# Designing a minibinder against a Streptomyces phosphohistidine phosphatase

Target phosphatase: MSVDVPRSIVLLRHAKADWPQVADHERPLADRGRQEAPLAGEWIAAQGLSPQRTLCSTATRTRETWKLVVQHLPHRPKTVYEERLYEAPPGQIIEVVNETPDEVRDLLVIGHNPGMQAVADLVAGSAQEEARARLERGFPTAAVAVLRFSGPWKSVEPGSAELTAFWTPHS

Starting binder, 84 residues: GVEEEFEEQMRELERLLRKEENPSVKRLIEEMIRISKEVFREGGLEILEEGIKAFKEKTEDHDEAYKVYITLHKIADLVKRRSQ

Backbone model:
Amino acid sequence: MSVDVPRSIVLLRHAKADWPQVADHERPLADRGRQEAPLAGEWIAAQGLSPQRTLCSTATRTRETWKLVVQHLPHRPKTVYEERLYEAPPGQIIEVVNETPDEVRDLLVIGHNPGMQAVADLVAGSAQEEARARLERGFPTAAVAVLRFSGPWKSVEPGSAELTAFWTPHS
Amino acid sequence: GVEEEFEEQMRELERLLRKEENPSVKRLIEEMIRISKEVFREGGLEILEEGIKAFKEKTEDHDEAYKVYITLHKIADLVKRRSQ
């Protein structure tokens, strides 16, 4: 495993959700979120990323984000709807990521803030300067962080990866 | 009863306040806690409803504030029940 090809963690914060006075877990996307989510999918594909696996929080807003994003990817990944990602703290997100089989090279993770920003901040031991500057301004809905590392998925920990890109939607 | 339910919702607001990291949003939650206590004690549902609308407008891009918003609506419902 120590000589494996580079792997990617692609972190996607769900798109903008509506405020219809329902339980938070069941909150759907707002119209703006439905417009912006496809743009994240287009950008991921444009980076030459083709996730083999997606870990998606069980919340409605993350599931709806995923349905809109996946249509723009070159191949449909195996998708796992993971309750442990719902409003997860960064350590829990890292634990879920560590369970990824080593045949997976590119992993997409769809979740919530503050966990998405916290994982990006913690796991990035180094960063492309432009990506760091953009992440420091915040991790808005539908934004995407790309972290690259070498080694097995169990080796993902604070400081173990490089933040190579950070993207936000335009409306 | 209504009083016990109100105290439960106020405890939830306090928990959400303690977990909130954004200073501007924390101040808004503190303001809504004060308004909620006053309106539940003295009446004035319209003041609370106007506050909830303003809270949403100021925090709609802060996804994490939604739980505060829904809790405030539960409090507004309790105020309505008390007045009947």

The site consists mostly of target loops, including His14, Lys16, Trp19, Gln21, Arg27 and Glu87. Strand residue Arg13 and helical residues Asp24, Arg32 and Arg61 add more charge. The binder faces it with helix 4, the preceding loop and part of helix 3.

Nothing here was measured: all structures and binding effects are computed predictions. Each mutant is built from, and compared with, the working design, meaning the best so far.

## The loop before helix 4

Q: What happens when D61E lengthens an acidic side chain in the binder's loop?

A: The substitution is predicted to improve binding, and this mutant becomes the working design. Asp61 forms salt bridges with the target's Lys16 and Arg32, whereas Glu61 keeps only the one to Arg32. The extra methylene may allow a better approach to that arginine, though the contacts alone do not explain the gain.

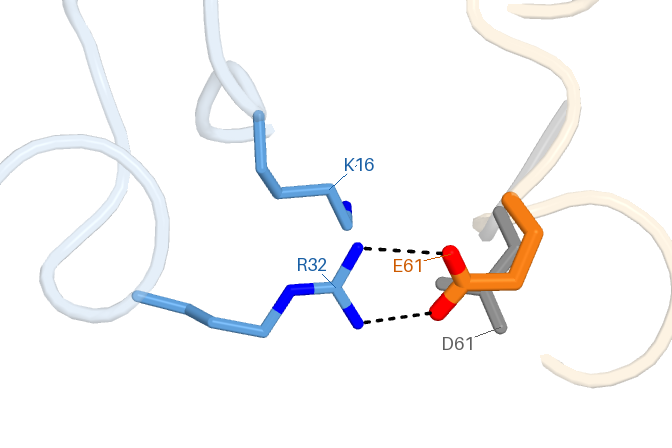
D61E beside target Lys16 and Arg32, with the old side chain gray, the new one orange and target residues blue. Each close-up shows one of several predicted models, with close polar atoms joined by dashes; only those that persist from model to model count as bonds in the text.

## Along helix 4

Q: How does H73Q, at the far end of the contact surface on helix 4, affect the design?

A: It is predicted to be very damaging. Binder His73 rests against target Gln21, and glutamine does too, but farther away binder Asp63 stops packing against target His14. The histidine ring may help seat the whole helix, although the local contacts show no clear cause.

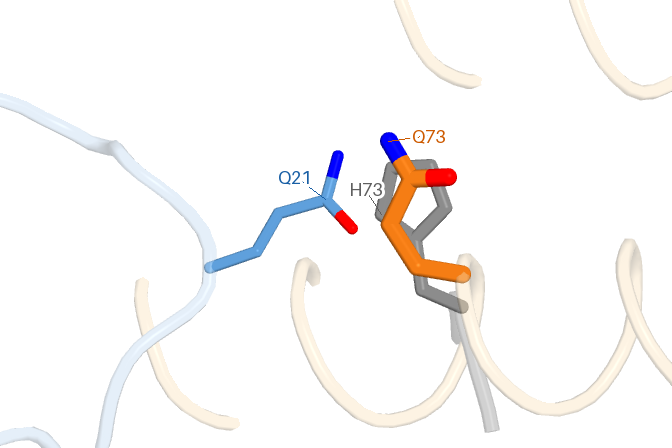
H73Q with target Gln21.

Q: What follows from E64H/H73R, which changes both ends of that surface?

A: The pair is predicted to impair binding severely. Binder Glu64 has a salt bridge to target Arg13 and lies against Asn113, while His64 makes no lasting contact. Arg73 still meets target Gln21. Losing the charge pair is a plausible cause, but position 73 has already proved sensitive, so the blame cannot be assigned.

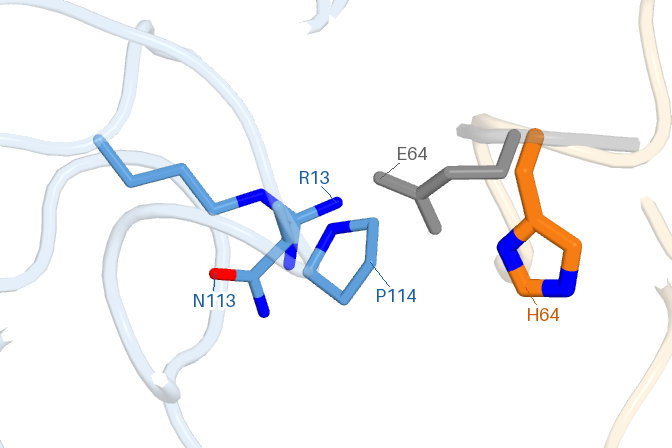
E64H with target Arg13, Asn113 and Pro114.

Q: What does D63E do near the start of helix 4?

A: This mutant is predicted to bind far less well. Binder Asp63 sits against target His14 and hydrogen-bonds to it, makes a backbone hydrogen bond with Arg27, and forms salt bridges with Arg27 and Arg61. Glu63 retains only the His14 packing and the Arg27 salt bridge. The charge is unchanged, so the network probably depends on aspartate's shorter reach.

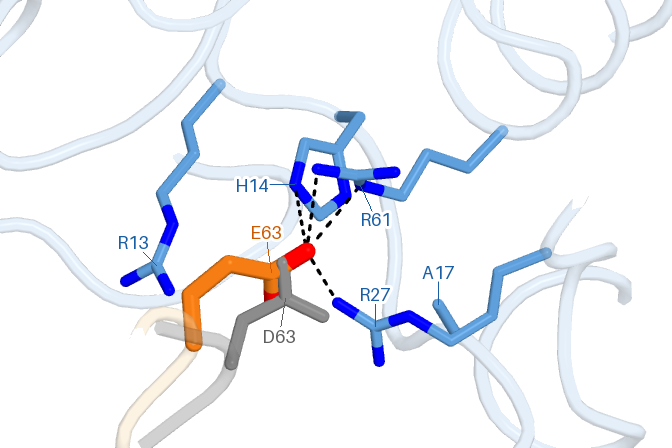
D63E among target Arg13, His14, Ala17, Arg27 and Arg61.

Q: How does the design respond to A65D, also in helix 4?

A: The substitution is predicted to be highly damaging. Binder Ala65 only grazes target Trp19, as does Asp65, so the contacts offer little explanation. Aspartate favors helices less than alanine does, and it may place a charge where nothing can compensate for it.

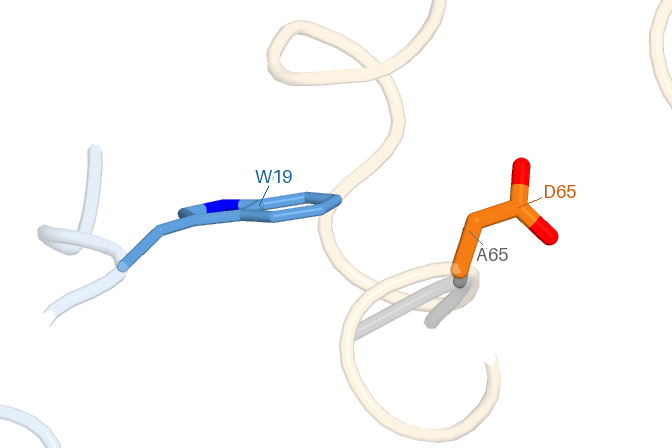
A65D next to target Trp19.

## Around the basic patch and its acidic edge

Q: What is the effect of E61A/D63E, spanning the loop and helix 4?

A: Together they are predicted to impair binding greatly. Ala61 gives up the salt bridge to target Arg32 and merely brushes Lys16. Glu63 touches target His14, Ala17 and Thr141, pairs with Lys16 and Arg27, and keeps the backbone bond to Arg27. However, it lacks aspartate's His14 hydrogen bond and Arg61 salt bridge. Since D63E alone was very damaging, the cost of E61A remains unknown.

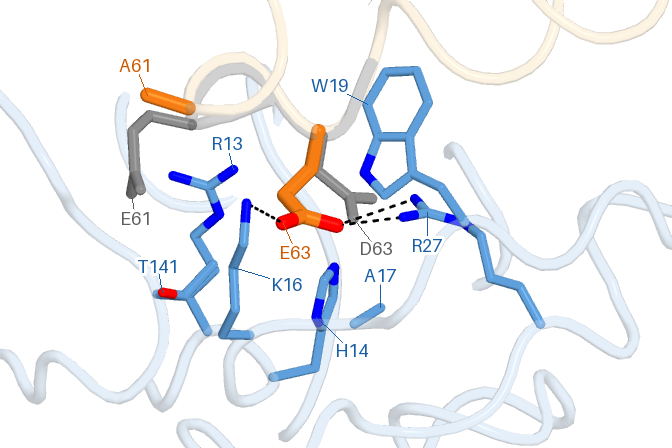
E61A/D63E with target Arg13, His14, Lys16, Ala17, Trp19, Arg27 and Thr141.

Q: What happens when K67A shortens a helix 4 side chain?

A: The change is predicted to be strongly damaging. Binder Lys67 lies along target Asp24 and forms a salt bridge with Glu87, while alanine holds neither. The binder's loop gains contacts with target Lys16 and Arg13, but Asp63 loses its His14 packing and Arg27 backbone bond, and Glu64 loses its Arg13 salt bridge. Lysine seems to help keep the helix in position.

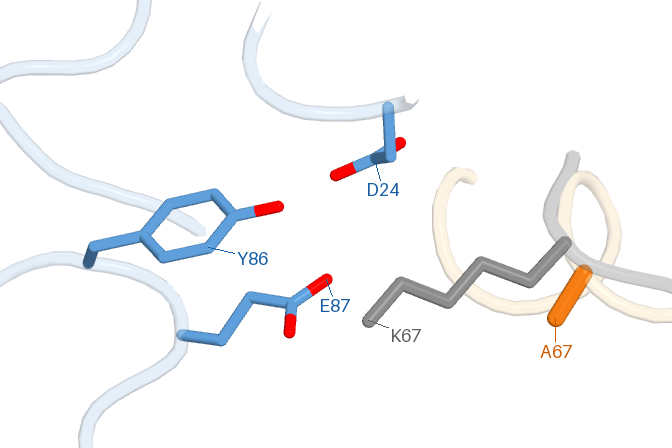
K67A with target Asp24, Tyr86 and Glu87.

## The Trp19 face and the neighboring loop

Q: How does Y66W/Y69L, replacing two tyrosines on helix 4, fare?

A: It is predicted to be severely damaging, and the mutant cannot be placed reliably on the target. In the working design, Tyr66 nestles among target Trp19, Pro20, Val22, Asp24 and Arg27 and hydrogen-bonds to the backbone of Gln21 and Val22. Tyr69 covers target Trp19 and Gln21. One ring grows and the other disappears, and either change could be responsible.

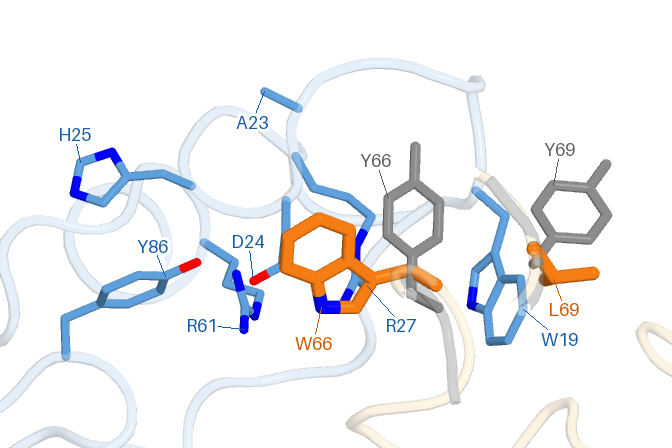
Y66W/Y69L laid onto the working design's pose, with target Trp19, Ala23, Asp24, Arg27 and Tyr86 among the residues shown.

Q: What does E61Y do by putting an aromatic ring in the binder's loop?

A: It is predicted to impair binding. The salt bridge to target Arg32 disappears, and Tyr61 finds no stable partner. Neighboring binder Glu60 also loses its backbone hydrogen bond to target Lys16. A negative charge appears to suit these basic surroundings better than a bulky neutral ring.

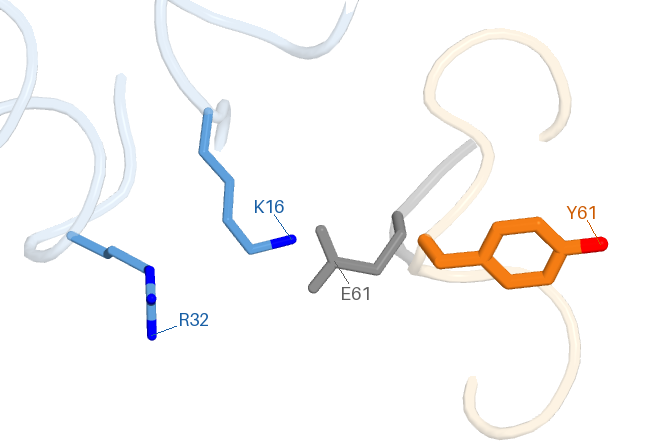
E61Y with target Lys16 and Arg32.

Q: What is the outcome of Y66W alone?

A: A large loss of binding is predicted, again with no dependable placement on the target. Tryptophan is bulkier than Tyr66 and lacks its hydroxyl, so it probably fits the pocket poorly and cannot reproduce the bonds to the backbone of target Gln21 and Val22. This substitution suffices to account for the Y66W/Y69L result, leaving Y69L unresolved.

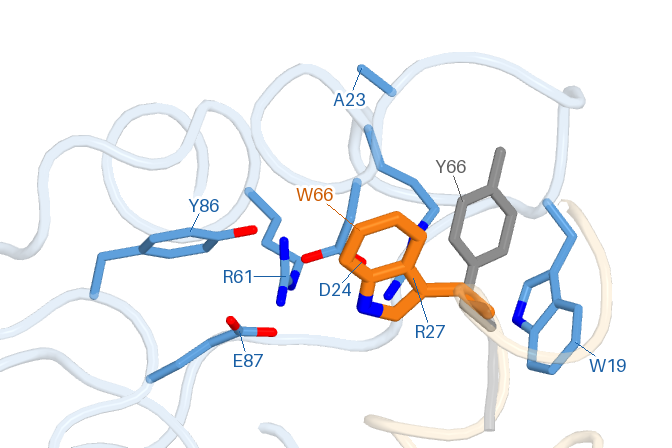
Y66W laid onto the working design's pose, with target Trp19, Ala23, Asp24, Arg27, Arg61, Tyr86 and Glu87.

## The binder's loops

Q: What comes of E21Q/E60D, which alters two separate binder loops?

A: The combination is predicted to be advantageous, and both substitutions join D61E in the working design. Binder residue 21 makes only glancing contact with target Pro114, before and after. Asp60 gives up Glu60's contact with target Trp19, keeps the backbone hydrogen bond to Lys16 and adds a salt bridge to that lysine. The new charge pair could explain the gain, but neither substitution is tested alone.

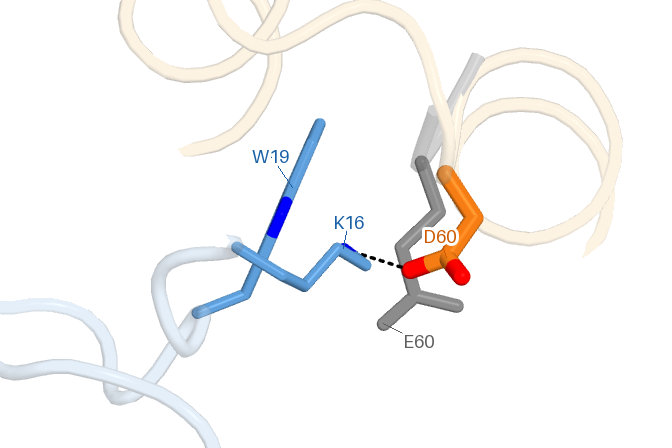
E60D with target Lys16 and Trp19.

Q: How does D60P affect the same loop position?

A: Proline is predicted to be very damaging here, leaving the binding arrangement uncertain. It removes the carboxylate that pairs with target Lys16. It also restricts the backbone and lacks an amide hydrogen, which may disrupt the loop's hydrogen bond to that residue.

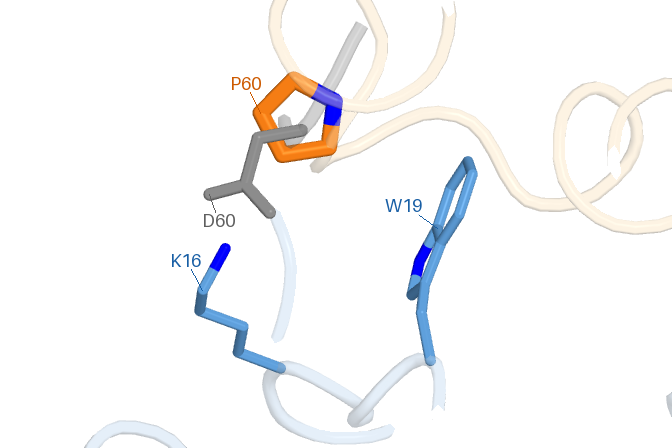
D60P with target Lys16 and Trp19.

## Side chains near Trp19 and Asp24

Q: What results from Y69E on helix 4?

A: Binding is predicted to suffer greatly, and no convincing complex emerges. Binder Tyr69 offers a broad ring to target Trp19 and Gln21. Glutamate probably covers them poorly while bringing an unpaired charge next to the tryptophan.

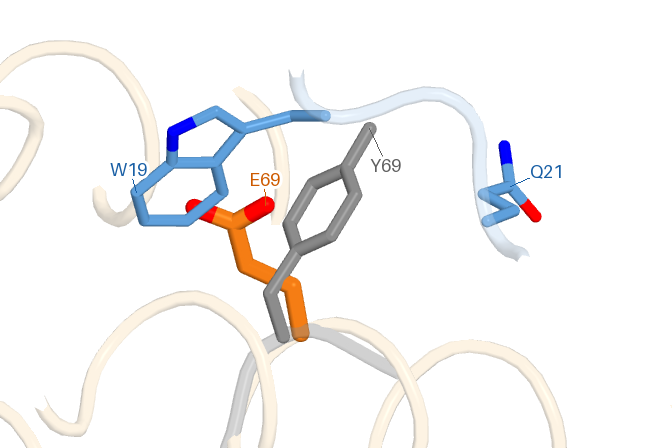
Y69E laid onto the working design's pose, with target Trp19 and Gln21.

Q: What about K67L, a branched, nonpolar side chain on helix 4?

A: The substitution is predicted to be damaging, though less so than alanine was in the earlier working design. Leu67 preserves lysine's contact with target Asp24 but cannot form the Glu87 salt bridge. The two mutants suggest that both the hydrocarbon chain and the positive charge contribute.

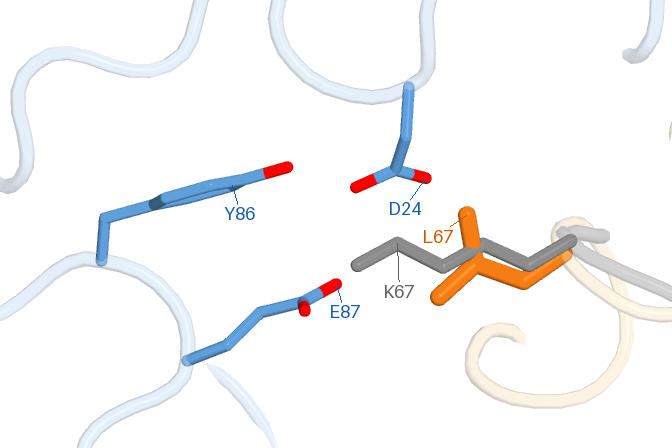
K67L with target Asp24, Tyr86 and Glu87.

Q: How does K56L/E61G, in helix 3 and the following loop, turn out?

A: This pair is predicted to impair binding sharply, with no trustworthy position on the target. Binder Lys56 leans against target Trp19, and the shorter leucine may fit differently. Glycine removes the charge that pairs with target Arg32 and could loosen the loop. Their individual effects cannot be separated.

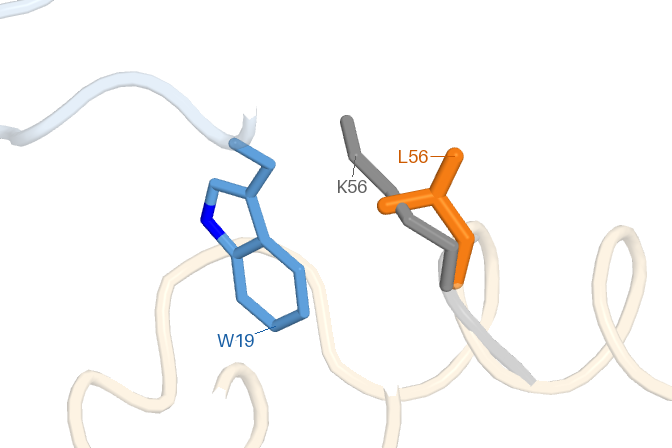
K56L laid onto the working design's pose, with target Trp19.

## What this target wants

The best design carries E21Q/E60D/D61E. It is predicted to bind far better than the starting binder, and its interface is modelled with confidence.

Final binder: GVEEEFEEQMRELERLLRKEQNPSVKRLIEEMIRISKEVFREGGLEILEEGIKAFKEKTDEHDEAYKVYITLHKIADLVKRRSQ

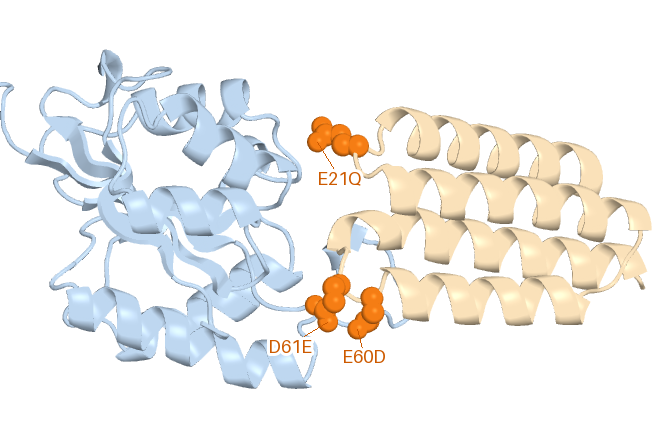
The final complex, with the target pale blue, the binder pale orange and side chains that differ from the start as orange spheres.

The predictions favor acidic side chains of particular lengths against the target's basic patch. Binder Asp63 engages target His14, Arg27 and Arg61, and Glu61 reaches Arg32. Binder Asp60 pairs with target Lys16 and Glu64 with Arg13, although those two choices are supported partly or wholly by double mutants. Opposite target Asp24 and Glu87, binder position 67 does best with a long, positive lysine.

Around target Trp19 and Gln21, the models favor keeping the binder's rings: Tyr66, Tyr69 and His73. Binder Lys56 and Ile70 complete this surface, though neither is varied alone.

The predictions argue against glutamate at binder position 63, tryptophan at 66, acids at 65 or 69, glutamine at 73, proline at 60, tyrosine at 61 and nonpolar replacements at 67. They favor retaining the helix 4 face while tuning the acidic loop before it.